Side-chain replacements in a minibinder against a DUF4248 domain-containing protein

The target, from Bacteroidaceae, had this sequence: MKEEMEKDERFIIRTYEKAELAHLYNPNMPLVSAMRKLRAWIRRNRQLTDALTATGENKRDHSYTPRQVSLIVAVLGEP

The starting binder, a 66-residue miniprotein, was: QPPLFEIADLSEFTFAELQFLLNALAQRLEEAGDSAEARELRRMIREIRRAMEEHMRQERLRRQQQ

Here is the predicted structure of the unmutated complex.
């Protein structure tokens, strides 16, 4: 018999690979599509885009820092 | 009641970043239909405001030492 445990799945602010975060937001689609969607959501919000640029985000970076994750989640909500 | 997410150490954020977080959460608060979510958003906003006030206090102290 499986013991039912309450799932305490709070979103953790830490470094995430960009693909990792995209997957968390859209787990039921191919990763390429999830990445494209996350980028589109961010680009749609100019203030978020500017804030990420101000932190030093480079498009070639493969991950978001904890501060960048905090900014993203504050706008989009937790995955 | 657990938070929606835990913000990293607020002392690591610049004032501009804290202002951004405050504005984003305030916008979500306007859209919140769940009283539990609204309460948590208000709590997070208060914490961010306290961090912004701390930044302003530290800036005043730095200016006094010059």

The site on the target combined a largely hydrophobic helical surface (Gln47, Leu48, Ala51, Leu71, Val73, Ala74, Val75) with neighbouring Arg67 and Ser70, and with loops bearing Glu9, Arg10, Phe11, Ile13 and Glu78. The binder laid its first helix across the helical surface and ran its N-terminal loop alongside. All structures and binding effects here were computed, and none was measured. Each trial altered the best design up to that point, called the parent sequence.

Trial 1 put phenylalanine in place of binder Leu4, and predicted affinity was unchanged from the parent sequence. The leucine had only grazed target Phe11 and Glu78, while the ring rested against target Arg10. That new contact brought no evident benefit, and the replacement was dropped.

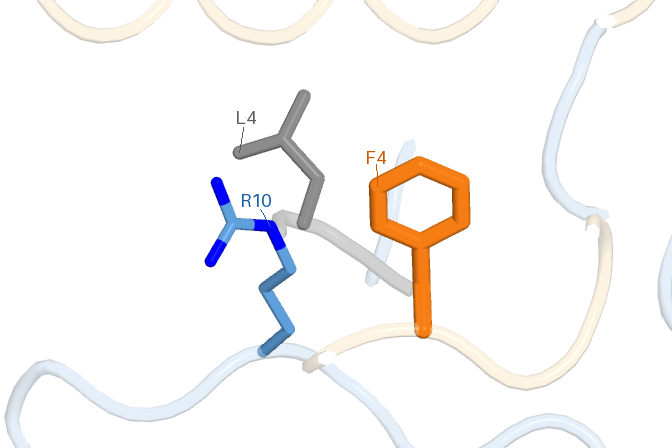
Phenylalanine in place of Leu4 near target Arg10, with the old binder overlaid on the new pose; in the close-ups, old side chains are gray, new ones orange and target residues blue. Here and below, any dashes link polar atoms that lie close in one sampled model; the text counts only contacts that most of the models share.

Trial 2, with methionine in place of Phe5 and valine in place of Ala36, was predicted to enhance affinity. The phenylalanine had lain against target Ile13, Val73 and Ala74, whereas methionine touched just Ile13. Position 36, in the binder's second helix, had no lasting contact either way. The contacts did not explain the gain, and this trial could not apportion it. Both replacements were carried forward.

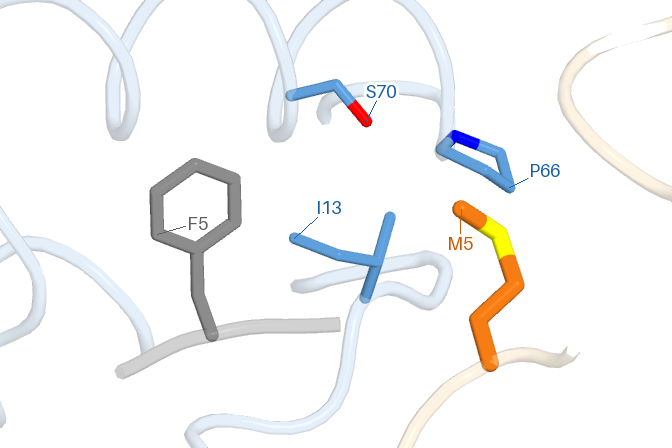
Methionine in place of Phe5, with target Ile13, Pro66 and Ser70 and the old binder overlaid on the new pose.

In trial 3, the binder carrying tyrosine in place of loop residue Phe13 outperformed the parent sequence by a wide predicted margin. Tyrosine kept the packing against target Arg67 and formed a hydrogen bond to target Ser70, which phenylalanine had merely touched. The backbones of binder Leu4 and Glu12 gained hydrogen bonds to target Phe11 and Arg67 respectively, and binder Met5 reached Phe11, although binder Arg28 lost its bond to target Ala74. The added hydroxyl probably helped seat the whole loop. Tyr13 was kept.

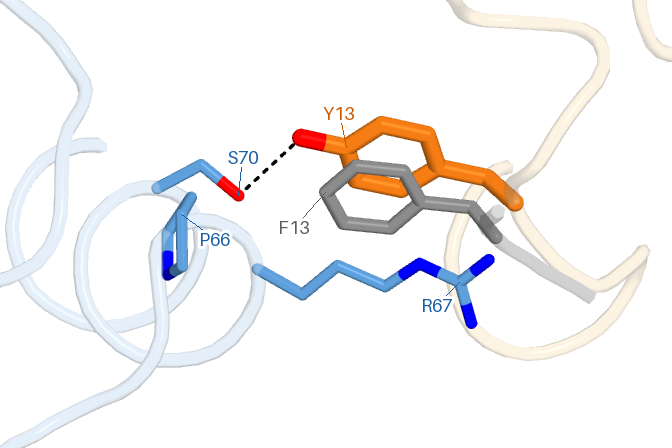
Tyrosine in place of Phe13, beside target Pro66, Arg67 and Ser70.

For trial 4, lysine in place of Pro3, the prediction was no departure from the parent sequence. Proline had leaned on target Arg10, and lysine leaned on target Glu9 instead. This looked like an even trade, and the proline stayed.

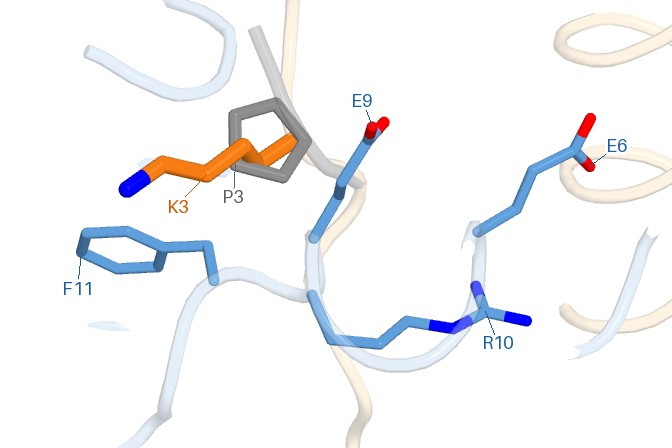
Lysine in place of Pro3, with target Glu6, Glu9, Arg10 and Phe11.

Compared with the parent sequence, aspartate in place of Glu12 in trial 5 gave no change in modelled affinity. Both residues bonded to target Arg67 through the binder's backbone, which would explain why shortening the side chain mattered little. Glu12 was retained.

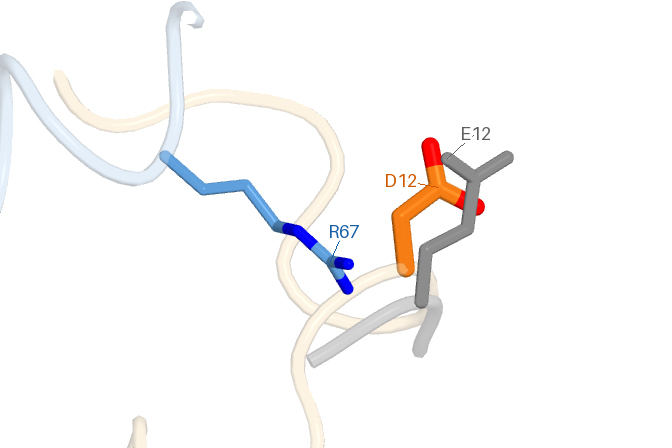
Aspartate in place of Glu12, next to target Arg67.

Trial 6 combined glutamine in place of Phe20 with lysine in place of Glu40, and was predicted to lower affinity sharply. In the binder's first helix, Phe20 had covered target Gln47, Leu48, Ala51, Leu71 and Val75. In the second, Glu40 had formed a salt bridge with target Arg10. The variant could not be placed reliably on the target. A polar amide on the hydrophobic patch or a positive charge facing arginine could each have been responsible, and neither was kept.

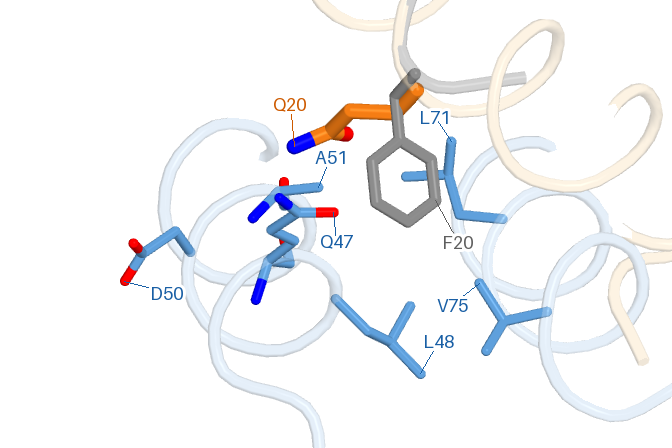
Glutamine in place of Phe20, overlaid on the earlier pose, with target Gln47, Leu48, Ala51, Leu71 and Val75.

In trial 7, a binder with methionine in place of Gln1 and valine in place of Ala24 fell far short of the parent sequence in predicted binding. Gln1 had hydrogen-bonded to target Lys7, and Ala24, in the first helix, had sat against target Ala74 and Val75. No trustworthy pose emerged. Branched valine may have crowded a spot sized for a methyl group, though the lost hydrogen bond could also have contributed. Both were discarded.

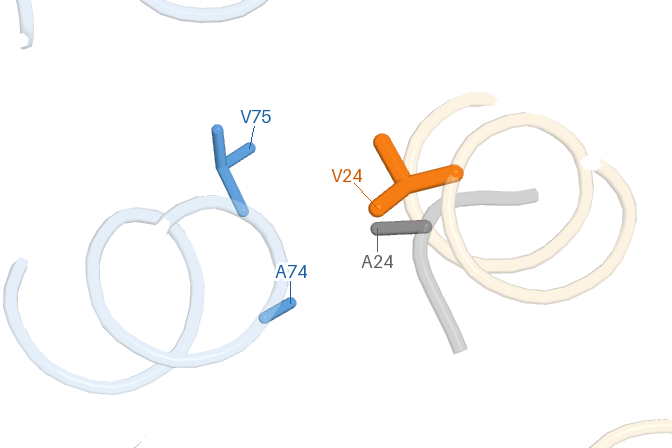
Valine in place of Ala24, facing target Ala74 and Val75.

The prediction for trial 8, tyrosine in place of Leu4, was a decline from the parent sequence. Leucine's main chain had paired with that of target Phe11, whereas tyrosine only brushed target Arg10, Phe11 and Glu78. Binder Arg28 regained its bond to target Ala74, but that apparently did not offset the lost pairing. Leu4 stayed.

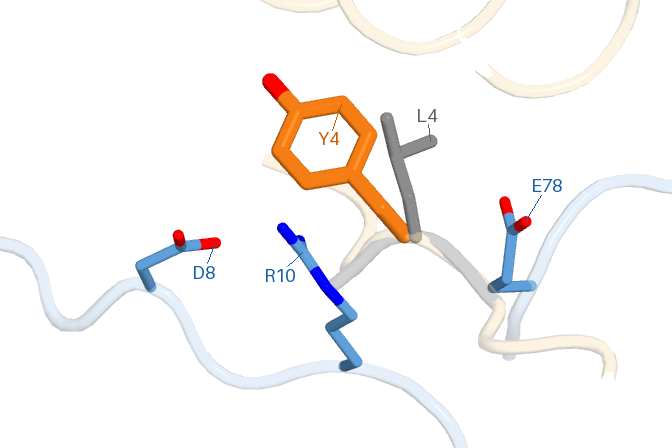
Tyrosine in place of Leu4, with target Asp8, Arg10 and Glu78.

Against the parent sequence, trial 9, with tyrosine in place of Met5 and glutamate in place of Tyr13, showed a large loss of predicted affinity. By then Met5 nestled among target Phe11, Ile13, Val73, Ala74 and Glu78, with a backbone hydrogen bond to Glu78, while Tyr13 held target Arg67 and Ser70. The variant had no dependable pose. Either extra bulk at position 5 or loss of the ring at 13 might have unseated the loop, and the pair was dropped.

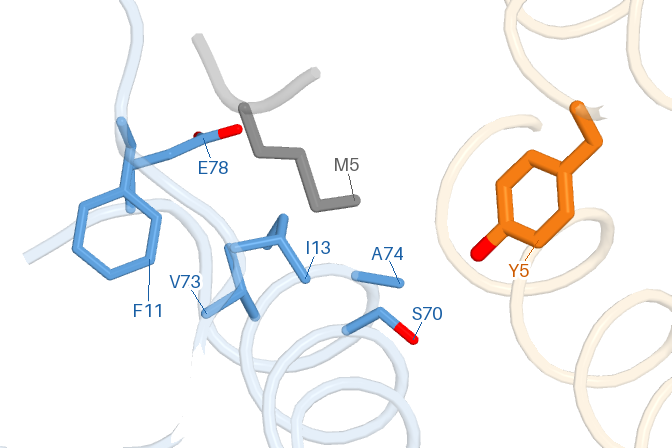
Tyrosine in place of Met5, overlaid on the earlier pose, with target Phe11, Ile13, Val73, Ala74 and Glu78.

Trial 10, phenylalanine in place of Met5 on its own, was computed to be strongly affinity-lowering. The ring still met target Phe11, Ile13, Val73 and Ala74, but both the packing and the backbone bond with target Glu78 disappeared. Flexible methionine presumably fitted this hollow better than a rigid ring, which also suggested that it had contributed in trial 2. Met5 remained.

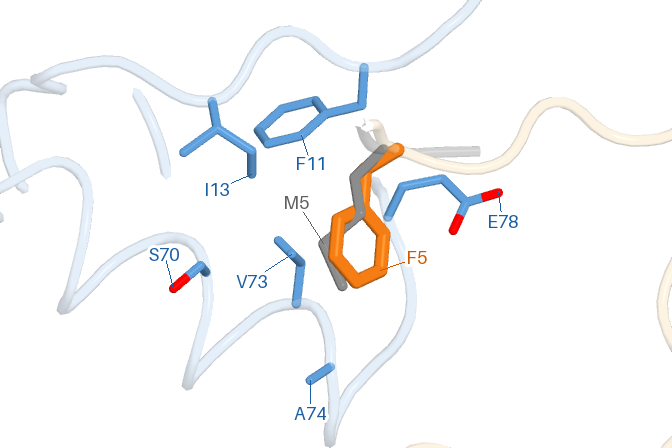
Phenylalanine in place of Met5, among target Phe11, Ile13, Val73, Ala74 and Glu78.

In trial 11, the binder with lysine in place of Pro3 and proline in place of Ala8 surpassed the parent sequence in predicted binding. Lysine touched target Glu9 as well as the old partner, Arg10. Pro8 settled on target Ile13, where alanine had made no steady contact, and binder Glu17 gained packing against target Arg67. Since the lysine alone had been neutral, the benefit probably came from the proline or from the combination. Both were carried forward.

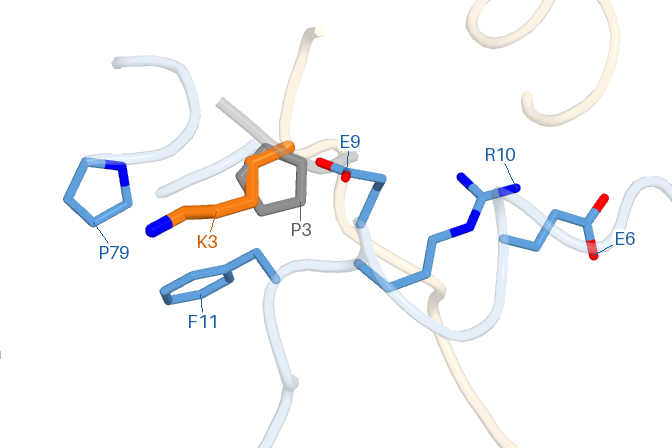
Lysine in place of Pro3, with target Glu6, Glu9, Arg10, Phe11 and Pro79.

For trial 12, serine in place of Leu4 and lysine in place of Glu17, the prediction was a steep decline. Leu4 had paired with the backbone of target Phe11 and rested on target Glu78. Glu17, in the first helix, had formed a salt bridge with target Arg67. The variant's position on the target was uncertain. Reversing the charge beside arginine was a plausible cause, but it could not be separated from the smaller side chain at position 4. Neither was adopted.

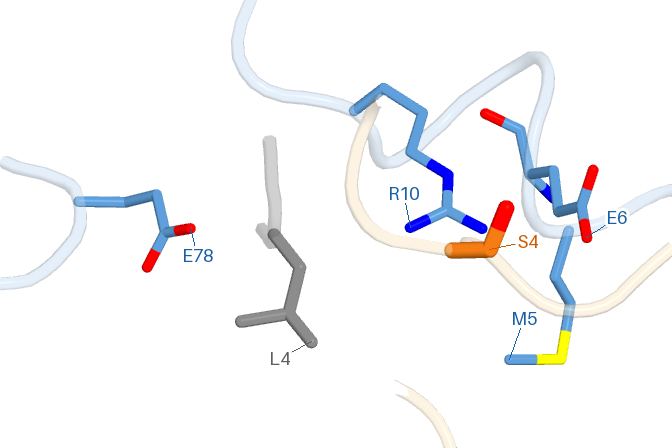
Serine in place of Leu4, overlaid on the earlier pose, with the target's Met5, Glu6, Arg10 and Glu78.

Relative to the parent sequence, serine in place of Arg28 in trial 13 caused a large drop in modelled affinity. From the first helix, arginine had reached both the backbone of target Val73 and the carboxylate of target Glu78. Serine scarcely reached target Ala74. The binder also lost the pairing of Leu4 with target Phe11, and the packing of Glu17 on target Arg67 and Ala24 on target Val75. The long, positive side chain therefore seemed to steady much of the interface, and it stayed.

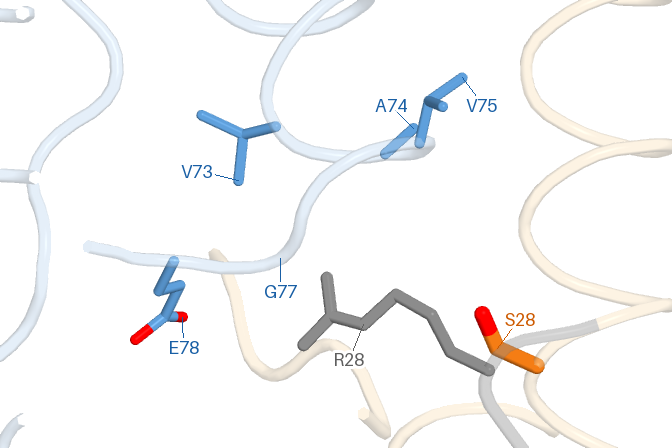
Serine in place of Arg28, with target Val73, Ala74, Val75, Gly77 and Glu78.

Trial 14, with phenylalanine in place of Met5 and leucine in place of Phe20, was predicted to reduce affinity greatly. Position 5 kept its packing partners but again lost the backbone bond to target Glu78. Leu20 touched target Gln47 and Leu71 while leaving Leu48, Ala51 and Val75 uncovered. Binder Glu40 lost its salt bridge to target Arg10, and binder Lys3 came near that like charge. Phe5 alone had been costly earlier, so the leucine's share was unclear. Both were dropped.

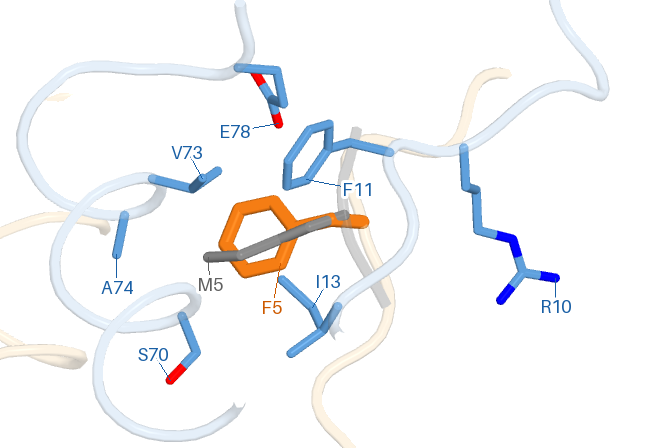
Phenylalanine in place of Met5, with target Arg10, Phe11, Ile13, Val73, Ala74 and Glu78.

In trial 15, the binder with isoleucine in place of Leu25 matched the parent sequence in predicted binding. Either side chain lay against target Ala74 from the first helix, suggesting that this contact was indifferent to the branching. Leu25 was retained.

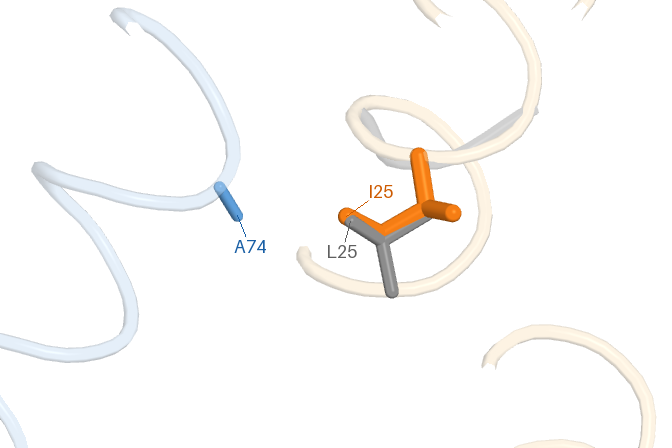
Isoleucine in place of Leu25, beside target Ala74.

For trial 16, glycine in place of Pro8, the computed result was a decline. The contact with target Ile13 vanished, and a new backbone bond between binder Glu6 and target Phe11 did not make up for it. Proline likely offered both a small hydrophobic surface and a stiffer loop, consistent with trial 11. It stayed.

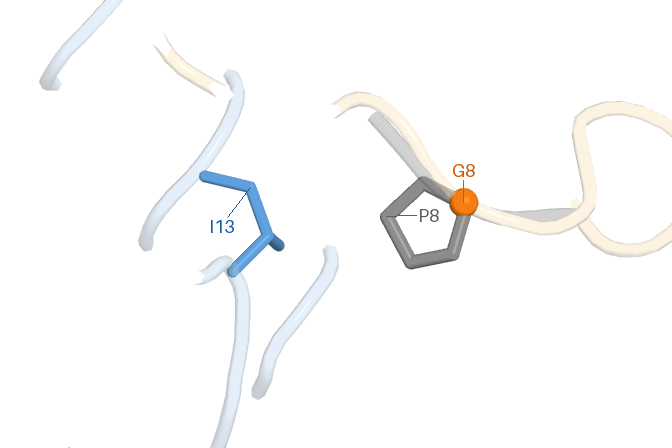
Glycine in place of Pro8, near target Ile13.

Compared with the parent sequence, trial 17, with aspartate in place of Pro2 and phenylalanine in place of Tyr13, lost predicted affinity. Position 2 gave up only a glancing contact with target Glu9. Phe13 still touched target Arg67 and Ser70 but could not hydrogen-bond to the serine. Binder Glu12 lost its bond to Arg67 and Glu17 its packing there, although binder Glu6 paired with target Phe11. This agreed with trial 3 on the hydroxyl's value, but the aspartate may have contributed. Neither was kept.

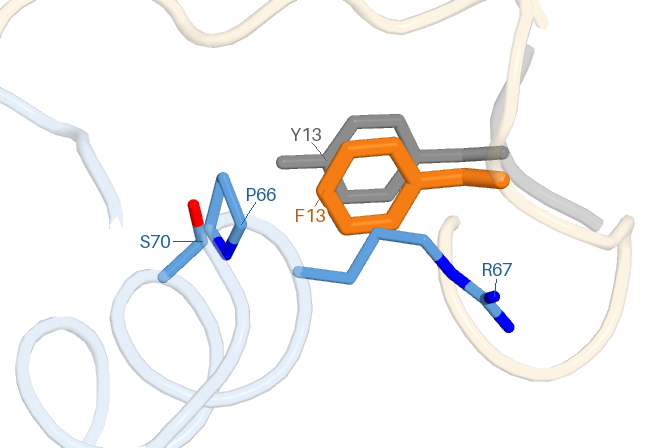
Phenylalanine in place of Tyr13, with target Pro66, Arg67 and Ser70.

Trial 18 revisited tyrosine in place of Leu4, and it was predicted to enhance affinity. Like leucine, tyrosine now paired with the backbone of target Phe11 and rested on target Glu78, so the contacts alone did not explain the gain. The parent sequence had acquired Lys3 and Pro8 since trial 8, and these may have let the loop hold the larger ring without losing its pairing. Tyr4 was carried forward.

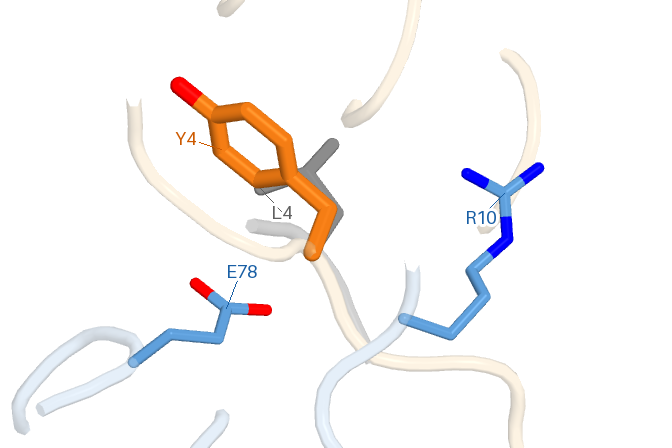
Tyrosine in place of Leu4, with target Arg10 and Glu78.

In trial 19, the binder with histidine in place of Phe20 badly underperformed the parent sequence in predicted binding. Phenylalanine had spanned the patch around target Leu48, Leu71 and Val75, while the variant yielded no credible pose. A smaller, more polar ring was probably a poor cover for that surface. Phe20 remained.

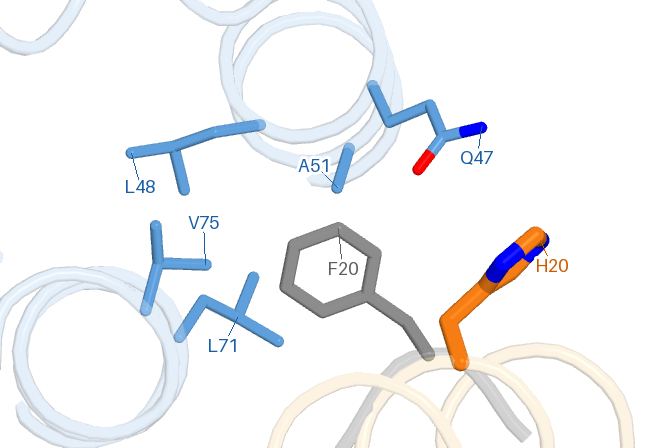
Histidine in place of Phe20, overlaid on the earlier pose, with target Gln47, Leu48, Ala51, Leu71 and Val75.

The best design overall came from trial 18. It differed from the start by Lys3, Tyr4, Met5, Pro8, Tyr13 and Val36, had a confidently modelled interface, and was predicted to bind far better. Its sequence was: QPKYMEIPDLSEYTFAELQFLLNALAQRLEEAGDSVEARELRRMIREIRRAMEEHMRQERLRRQQQ

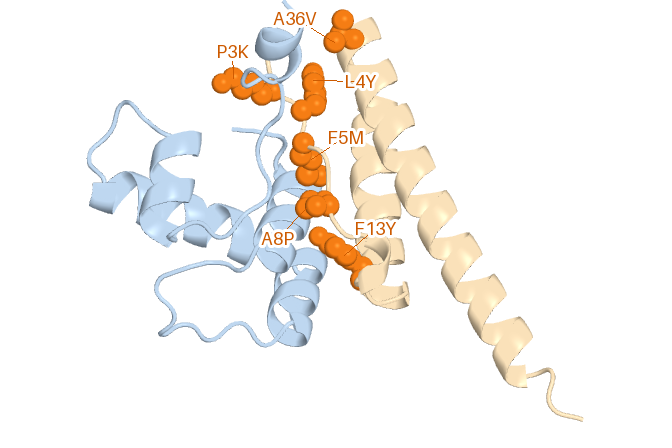
The final complex, with the target pale blue, the binder pale orange and the side chains that differ from the start as orange spheres.

Along the binder's first helix, the predictions favored a large hydrophobic ring at position 20, over target Leu48, Leu71 and Val75, and arginine at 28, reaching target Val73 and Glu78. Leucine or isoleucine served at 25. Alanine at 24, and glutamates at 17 and 40 facing target Arg67 and Arg10, also appeared worth keeping, though they were only tested in paired replacements.

In the binder's loop, the predictions favored flexible methionine at 5, proline at 8 against target Ile13, and tyrosine at 13, with its ring on target Arg67 and its hydroxyl at target Ser70. Tyrosine at 4 helped only in the loop with Lys3 and Pro8, where the backbone pairing with target Phe11 survived. The changes to avoid, by these predictions, were an aromatic ring at 5, glycine at 8, a smaller or more polar residue at 20 and a short side chain at 28, and, less certainly, extra bulk at 24 or positive charges at 17 and 40.